Client: What are we starting from, and how does it sit?

Consultant: The target is the LuxR-like autoinducer-binding domain-containing protein, a transcription factor from Marivivens niveibacter: MKSTLTTAKSLCTSGFALGLHVVYTAPSIMLQTYRTDWTAKYVEKGMVVSDPTVHWAFQNRGAARWSEMDLPDPQNVMPQAAEYGLAYGCVTSIQPKDVQSMGFFARDDREFTDDEIETLLACTQKMHDLTDPSKPLSIDIRSDLKSLSVMLTTP

The starting design is a 77-residue minibinder: SLFERYRRIAESAKTEEEALLLFGMFLAFASEKGGVLFLVPPEGIEPEEYDDYSPEDKEIVRLARSVIRRMRERRRQ

Predicted starting complex, target first:
């Protein structure tokens, strides 16, 4: 779990989010490392409703660069994210055994390469496999995730 | 407050768009809680089984389950 999240952090200079084991629109686990002022604006403006990365993740499987999604952006979510350093990114979506997980990965400097996208898709799959909502998450597993998520949000 | 806004949306949610607003709000809840938010699946473990859940966290989960149940009932029509 630590090595997977460390790999994702090393590729994502602007942070990332994972929605693991999604039931309808509710992830069983939401992990996010984005800067707080961005997440506050995103929620305040209700950007999720028009966010093309979110629509892509629910409509598609696999991975795409944010520049390759070919979906409308009526609230200009992508230019606003770029003002907060989320200038380039990719979205991942998987559904092993009919249970969906998704990832939203950002960087500020360049597009992800195909190899990097494949790595982030593998990170999404690995986190999905390591987290099983059909069993109670032990306090130890939750504590480990909390410790890792705090470490990942520290500059 | 973010929780009061979440409650209002969750209590009145009838459409997939309204339910999707909650997905975005989970991002902010995760941010407030050190980068991770645990939501128990509707068919899964009760939040009362987790000693570290605050009363607010348990209500977040209960409201999410209610929205999912309503959306599933709408899909059967």
């Amino acid at each position: 779990m630590k090595s997977t999240l460390t790999t994702a952090k090393s590729l994502c200079t602007s942070g990332f989010a994972l929605g693991l084991h999604v039931v309808y629109t509710a992830p069983s686990i939401m992990l996010q490392t984005y800067r707080t002022d961005w997440t506050a604006k995103y929620v305040e403006k209700g950007m999720v409703v028009s966010d093309p990365t979110v629509h892509w993740a629910f409509q598609n499987r696999g991975a795409a660069r944010w520049s390759e999604m070919d979906l409308p952006d009526p609230q200009n979510v992508m230019p606003q994210a770029a003002e907060y350093g989320l200038a380039y990114g990719c979205v991942t979506s998987i559904q092993p055994k009919d249970v969906q997980s998704m990832g939203f990965f950002a960087r500020d400097d360049r597009e992800f390469t195909d190899d990097e996208i494949e790595t982030l898709l593998a990170c999404t799959q690995k986190m999905h496999d390591l987290t099983d909502p059909s069993k109670p998450l032990s306090i130890d597993i939750r504590s480990d995730l909390k410790s890792l998520s705090v470490m990942l949000t520290t500059p | 407050s973010l929780f009061e806004r979440y409650r209002r949306i969750a209590e009145s949610a009838k459409t997939e768009e309204e339910a999707l607003l909650l997905f975005g709000m989970f991002l902010a809840f995760a941010s407030e809680k050190g980068g991770v938010l645990f939501l128990v699946p509707p068919e899964g473990i009760e939040p009362e089984e987790y000693d570290d859940y605050s009363p607010e966290d348990k209500e977040i989960v209960r409201l999410a389950r209610s929205v999912i149940r309503r959306m599933r009932e709408r899909r059967r029509q």

Every structure and effect here comes from a computer model's assessment of the interface, not from measurement. The binder's second helix lies across the target, with F23 among target P27, M30, F58, M102 and F104, and L27 against target Q32, Y34, T39 and Y42. Binder residues 35 to 39, a short strand and its flanks, pair backbone to backbone with target S28, M30 and Q32. The binder's fourth helix rests on the target loop around Y24.

Client: What does the first trial, L27->R + F38->I, do?

Consultant: Predicted binding is sharply reduced, and the pose shifts. Arginine finds no stable contact where leucine filled the patch by target Y34 and Y42. On the strand, isoleucine keeps target L137 and R142 but loses I29, L145 and K146. A charge probably suits the leucine's site poorly, though the swaps aren't separated. The start remains the running best.

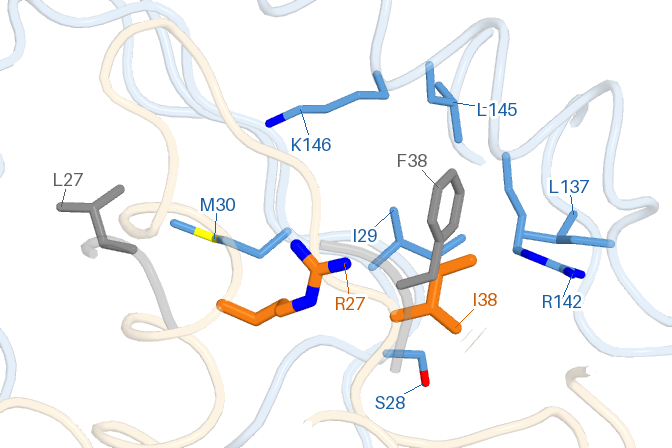
Binder swaps F38->I and L27->R with target I29, L137, R142, L145 and K146; old side chains are gray, new ones orange and target residues blue. In every panel, a dashed line is a polar contact in that particular model; the description keeps to bonds found in a majority of the models.

Client: And F26->Y, in the second helix?

Consultant: Computed binding goes up, making this the running best. Tyrosine lies on target A26 and P27 just as phenylalanine did, while binder V40 gains a contact with target S28. The added hydroxyl has no evident partner, so the contacts don't really explain the gain.

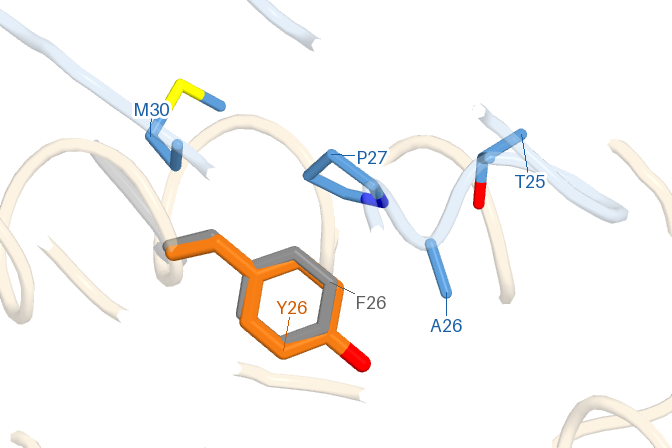
Binder F26->Y beside target A26 and P27.

Client: How about L37->I + M71->F?

Consultant: Predicted binding drops steeply, and the binder settles differently. Strand residue 37 keeps its backbone hydrogen bond with target M30, but in the fourth helix phenylalanine loses methionine's hold on target Y24. A rigid ring may fit there less well than a flexible chain, or the branched isoleucine may disturb the fit. Neither is kept.

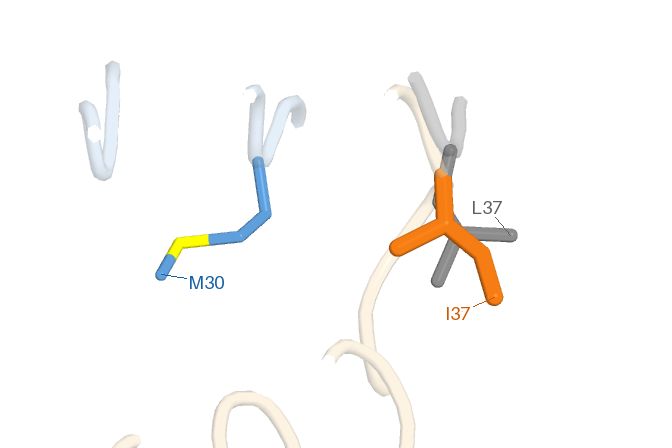
Binder L37->I next to target M30.

Client: What happens with S31->A?

Consultant: Predicted binding is essentially unchanged, so serine stays. In the running best, this second-helix residue only grazes target Q32, T36 and T39, and alanine still brushes Q32 and T39. The hydroxyl seems to contribute little.

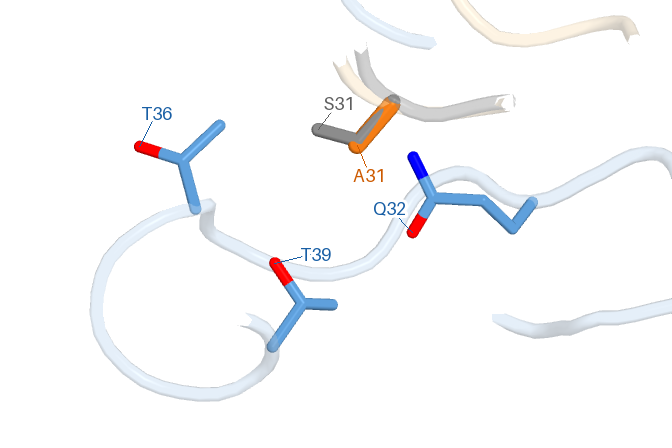
Binder S31->A near target Q32, T36 and T39.

Client: And L21->F, on the same helix?

Consultant: Computed binding goes down a long way. Leucine rested on target V49, and phenylalanine reaches V48 too. However, binder L20 loses target V48, F23 loses target F58, and R5 loses its hydrogen bond to the backbone of target V43. The ring may unseat its neighbours, and it is dropped.

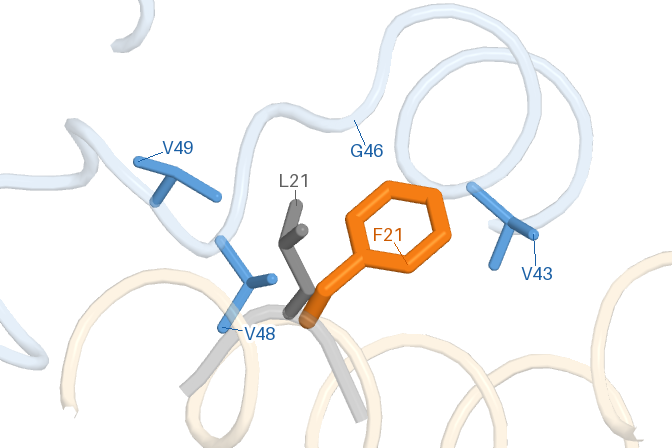
Binder L21->F by target V48 and V49.

Client: What about Y26->I?

Consultant: Predicted binding is greatly reduced, so tyrosine remains. Isoleucine still meets target A26 and P27 and adds M30, but binder F23 loses target V54 and L39 loses target P27. Since phenylalanine and tyrosine both do better, I infer that a flat ring suits this proline surface more than a branched chain does.

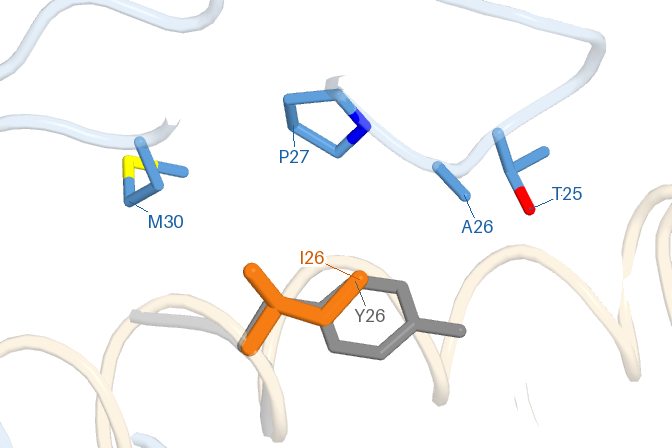
Binder Y26->I with target A26, P27 and M30.

Client: How does L21->E + E49->L fare?

Consultant: Predicted binding is improved, and both swaps join the running best. Glutamate at 21 only skims target V48 and V49, giving up leucine's packing. In the third helix, the old glutamate hardly reached target R142, whereas leucine lies against it and I139. That nonpolar contact could help, but the credit belongs to the pair.

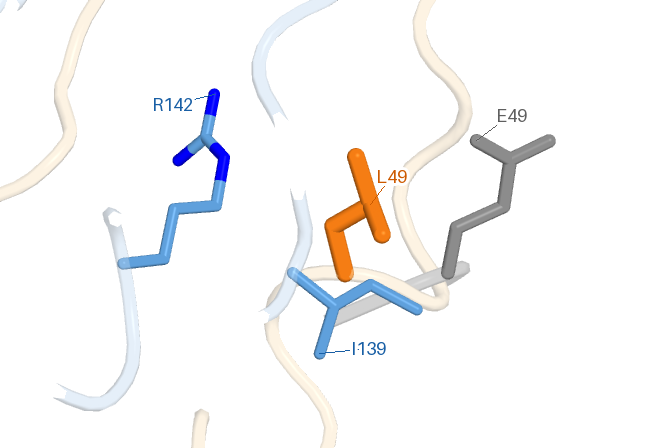
Binder E49->L beside target I139 and R142.

Client: What does D52->E do?

Consultant: Computed binding holds about level, and aspartate stays. This loop residue had a salt bridge with target K146, while the longer glutamate makes no lasting contact. The bridge appears dispensable, as exposed ones often are.

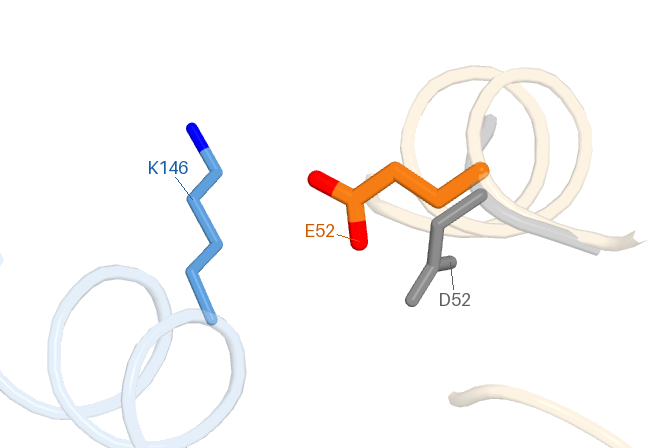
Binder D52->E near target K146.

Client: And F38->L, on the strand?

Consultant: Predicted binding is about the same, so the swap isn't adopted. Phenylalanine touched target I29, R142, L145 and K146, and leucine keeps only I29. The ring seems optional, which casts suspicion on L27->R in the first trial, although isoleucine at 38 may behave differently from leucine.

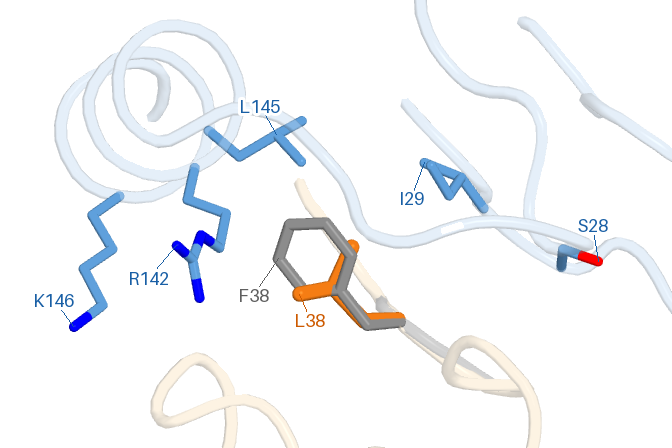
Binder F38->L with target I29, R142, L145 and K146.

Client: What comes of L20->Y + G24->W?

Consultant: Computed binding goes down heavily, and no reliable pose emerges, so the new contacts are unknown. Both sit in the second helix, where leucine lay on target F58 and glycine sat just off target Y42, V43 and V48. There may be no room for such large rings. The running best stands.

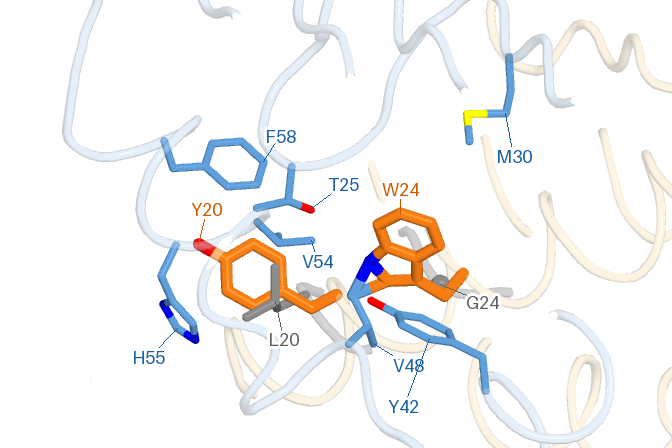
Binder L20->Y + G24->W with target Y42, V48 and F58.

Client: And G34->A + L39->Y, flanking the strand?

Consultant: Predicted binding is reduced, and neither is carried forward. Alanine loses glycine's backbone hydrogen bond to target S149. Tyrosine turns to target I29 and L137, abandoning leucine's packing on P27 and S28 and its backbone bond with S28. Either change could loosen the strand pairing.

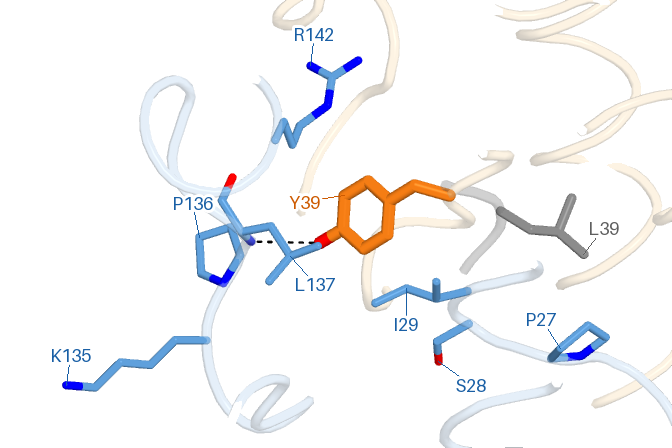
Binder L39->Y among target P27, S28, I29 and L137.

Client: How about E21->D + R72->W?

Consultant: This brings a large fall in computed binding, so both are discarded. Aspartate, like glutamate, scarcely meets target V48 and V49. In the fourth helix, arginine lay against target Y24, and tryptophan touches V23 instead. Losing the Y24 contact may matter, but so may aspartate's weaker tendency to form helices.

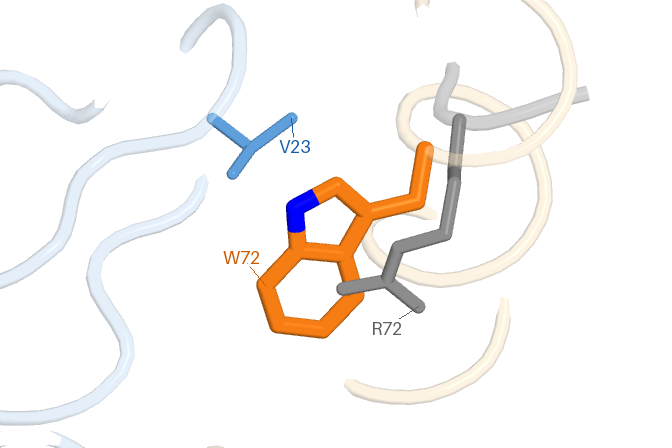
Binder R72->W by target V23, with the old binder laid onto the new pose.

Client: What does L39->A do by itself?

Consultant: Computed binding goes down, and leucine stays. Alanine preserves the backbone bond with target S28 but no longer covers P27 and S28, and binder V40 loses target S28 too. This suggests that the leucine side chain matters beyond the backbone pairing.

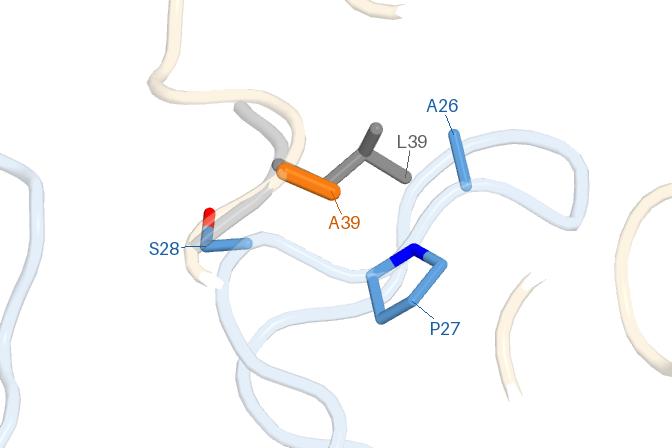
Binder L39->A next to target P27 and S28.

Client: And L20->P + Y50->K?

Consultant: Predicted binding is much reduced, with no pose trustworthy enough to read contacts from. Leucine lay on target F58, while the third-helix tyrosine only brushed target R142. Proline tends to break helices, making it the likelier cause, though lysine also brings a positive charge near that arginine. Neither is kept.

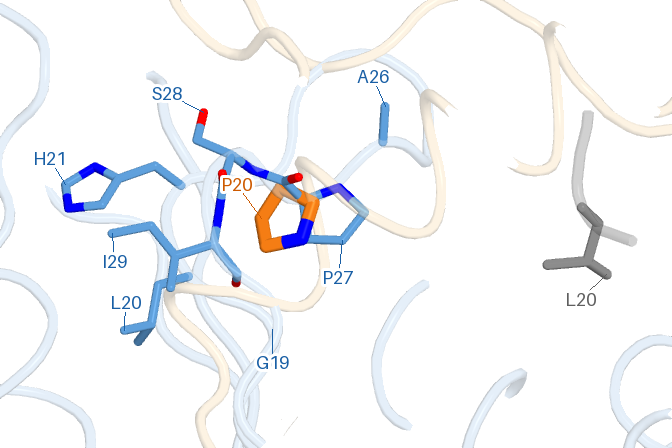
Binder L20->P with target G19 to H21 and A26 to I29, the variant laid onto the earlier design's pose.

Client: What about M25->F + A28->I?

Consultant: Predicted binding is improved, and this becomes the running best. Both are in the second helix. Methionine hardly reached target V43, but phenylalanine sits against it, and isoleucine extends alanine's V43 contact to target A40. Binder V36 and F38 also gain target L148, while the D52 salt bridge disappears. Together the larger side chains probably cover this nonpolar helix face better.

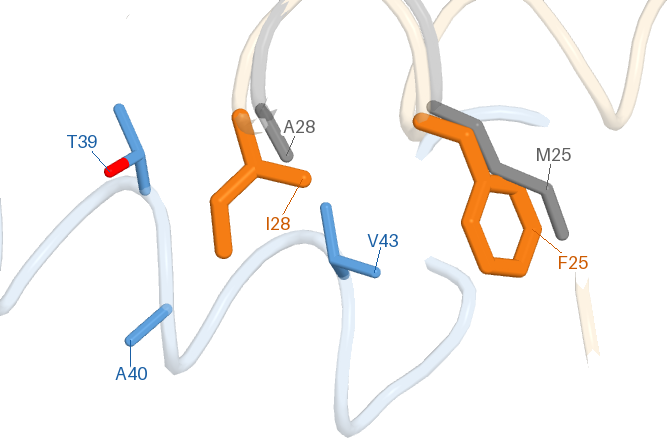
Binder A28->I + M25->F with target T39, A40 and V43.

Client: How does E16->L + L39->S do?

Consultant: Computed binding goes down sharply, leaving the running best as it is. In the second helix, leucine at 16 touches target Y24 as glutamate did. Serine at 39 loses the backbone bond with target S28 and makes only slight contact with P27 and S28. That echoes the alanine result, though the swap at 16 may add to the loss.

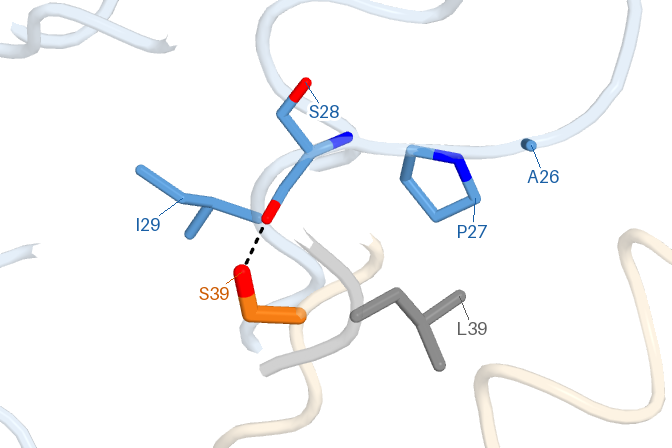
Binder L39->S near target P27 and S28.

Client: And F23->W?

Consultant: Predicted binding is effectively unchanged, so phenylalanine stays. Tryptophan keeps target P27, M30, F58, M102 and F104, trades V48 for G19, V22 and T25, and hydrogen-bonds to the T25 backbone. Meanwhile binder I28 loses target A40, and S31 loses its bond to target Q32. The pocket accepts the larger ring, but gains and losses may cancel.

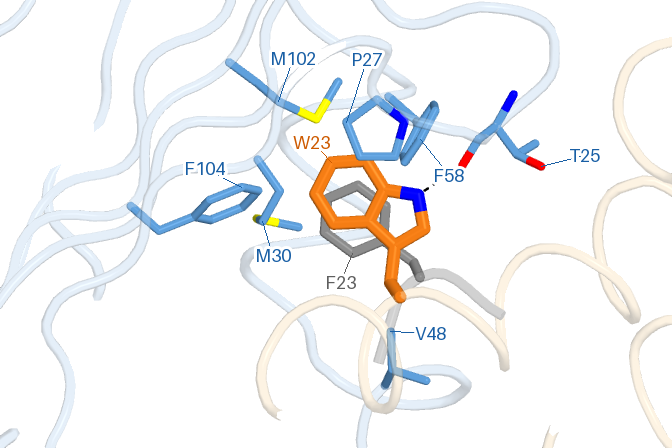
Binder F23->W among target T25, P27, M30, F58, M102 and F104.

Client: Which design is best overall?

Consultant: The one carrying L21->E + M25->F + F26->Y + A28->I + E49->L. Its predicted binding is greatly improved over the start, and its interface is modelled with confidence: SLFERYRRIAESAKTEEEALELFGFYLIFASEKGGVLFLVPPEGIEPELYDDYSPEDKEIVRLARSVIRRMRERRRQ

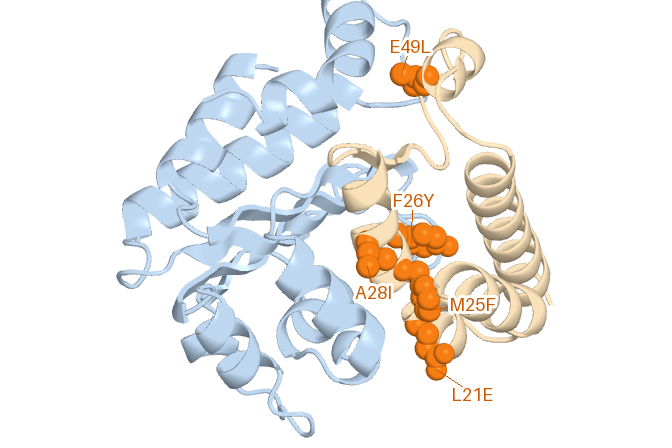
The whole final complex, with the target pale blue, the binder pale orange and side chains that differ from the start as orange spheres.

Client: So what does this target want from a binder?

Consultant: The predictions favor a largely nonpolar helix beside a paired strand. On the binder's helix, they favor an aromatic at 23 in the pocket by target F58, M102 and F104, and a ring at 26, preferably tyrosine, over target P27. Larger hydrophobic residues at 25 and 28 do well together on target A40 and V43. Leucines at 20 and 27 and glycine at 24 look worth keeping, though the evidence comes from paired swaps.

Along the strand, they favor backbone bonds to target S28, M30 and Q32, with leucine at 39. Glutamate at 21 with leucine at 49 is also favored, and the fourth helix's contacts with target Y24 seem worth preserving. Binder positions 31, 38 and 52 tolerate the conservative single swaps tried.

They disfavor phenylalanine at 21, isoleucine at 26 and a small residue at 39. Less certainly, they argue against a charge at 27, proline at 20, and bulky rings at 20 and 24 together.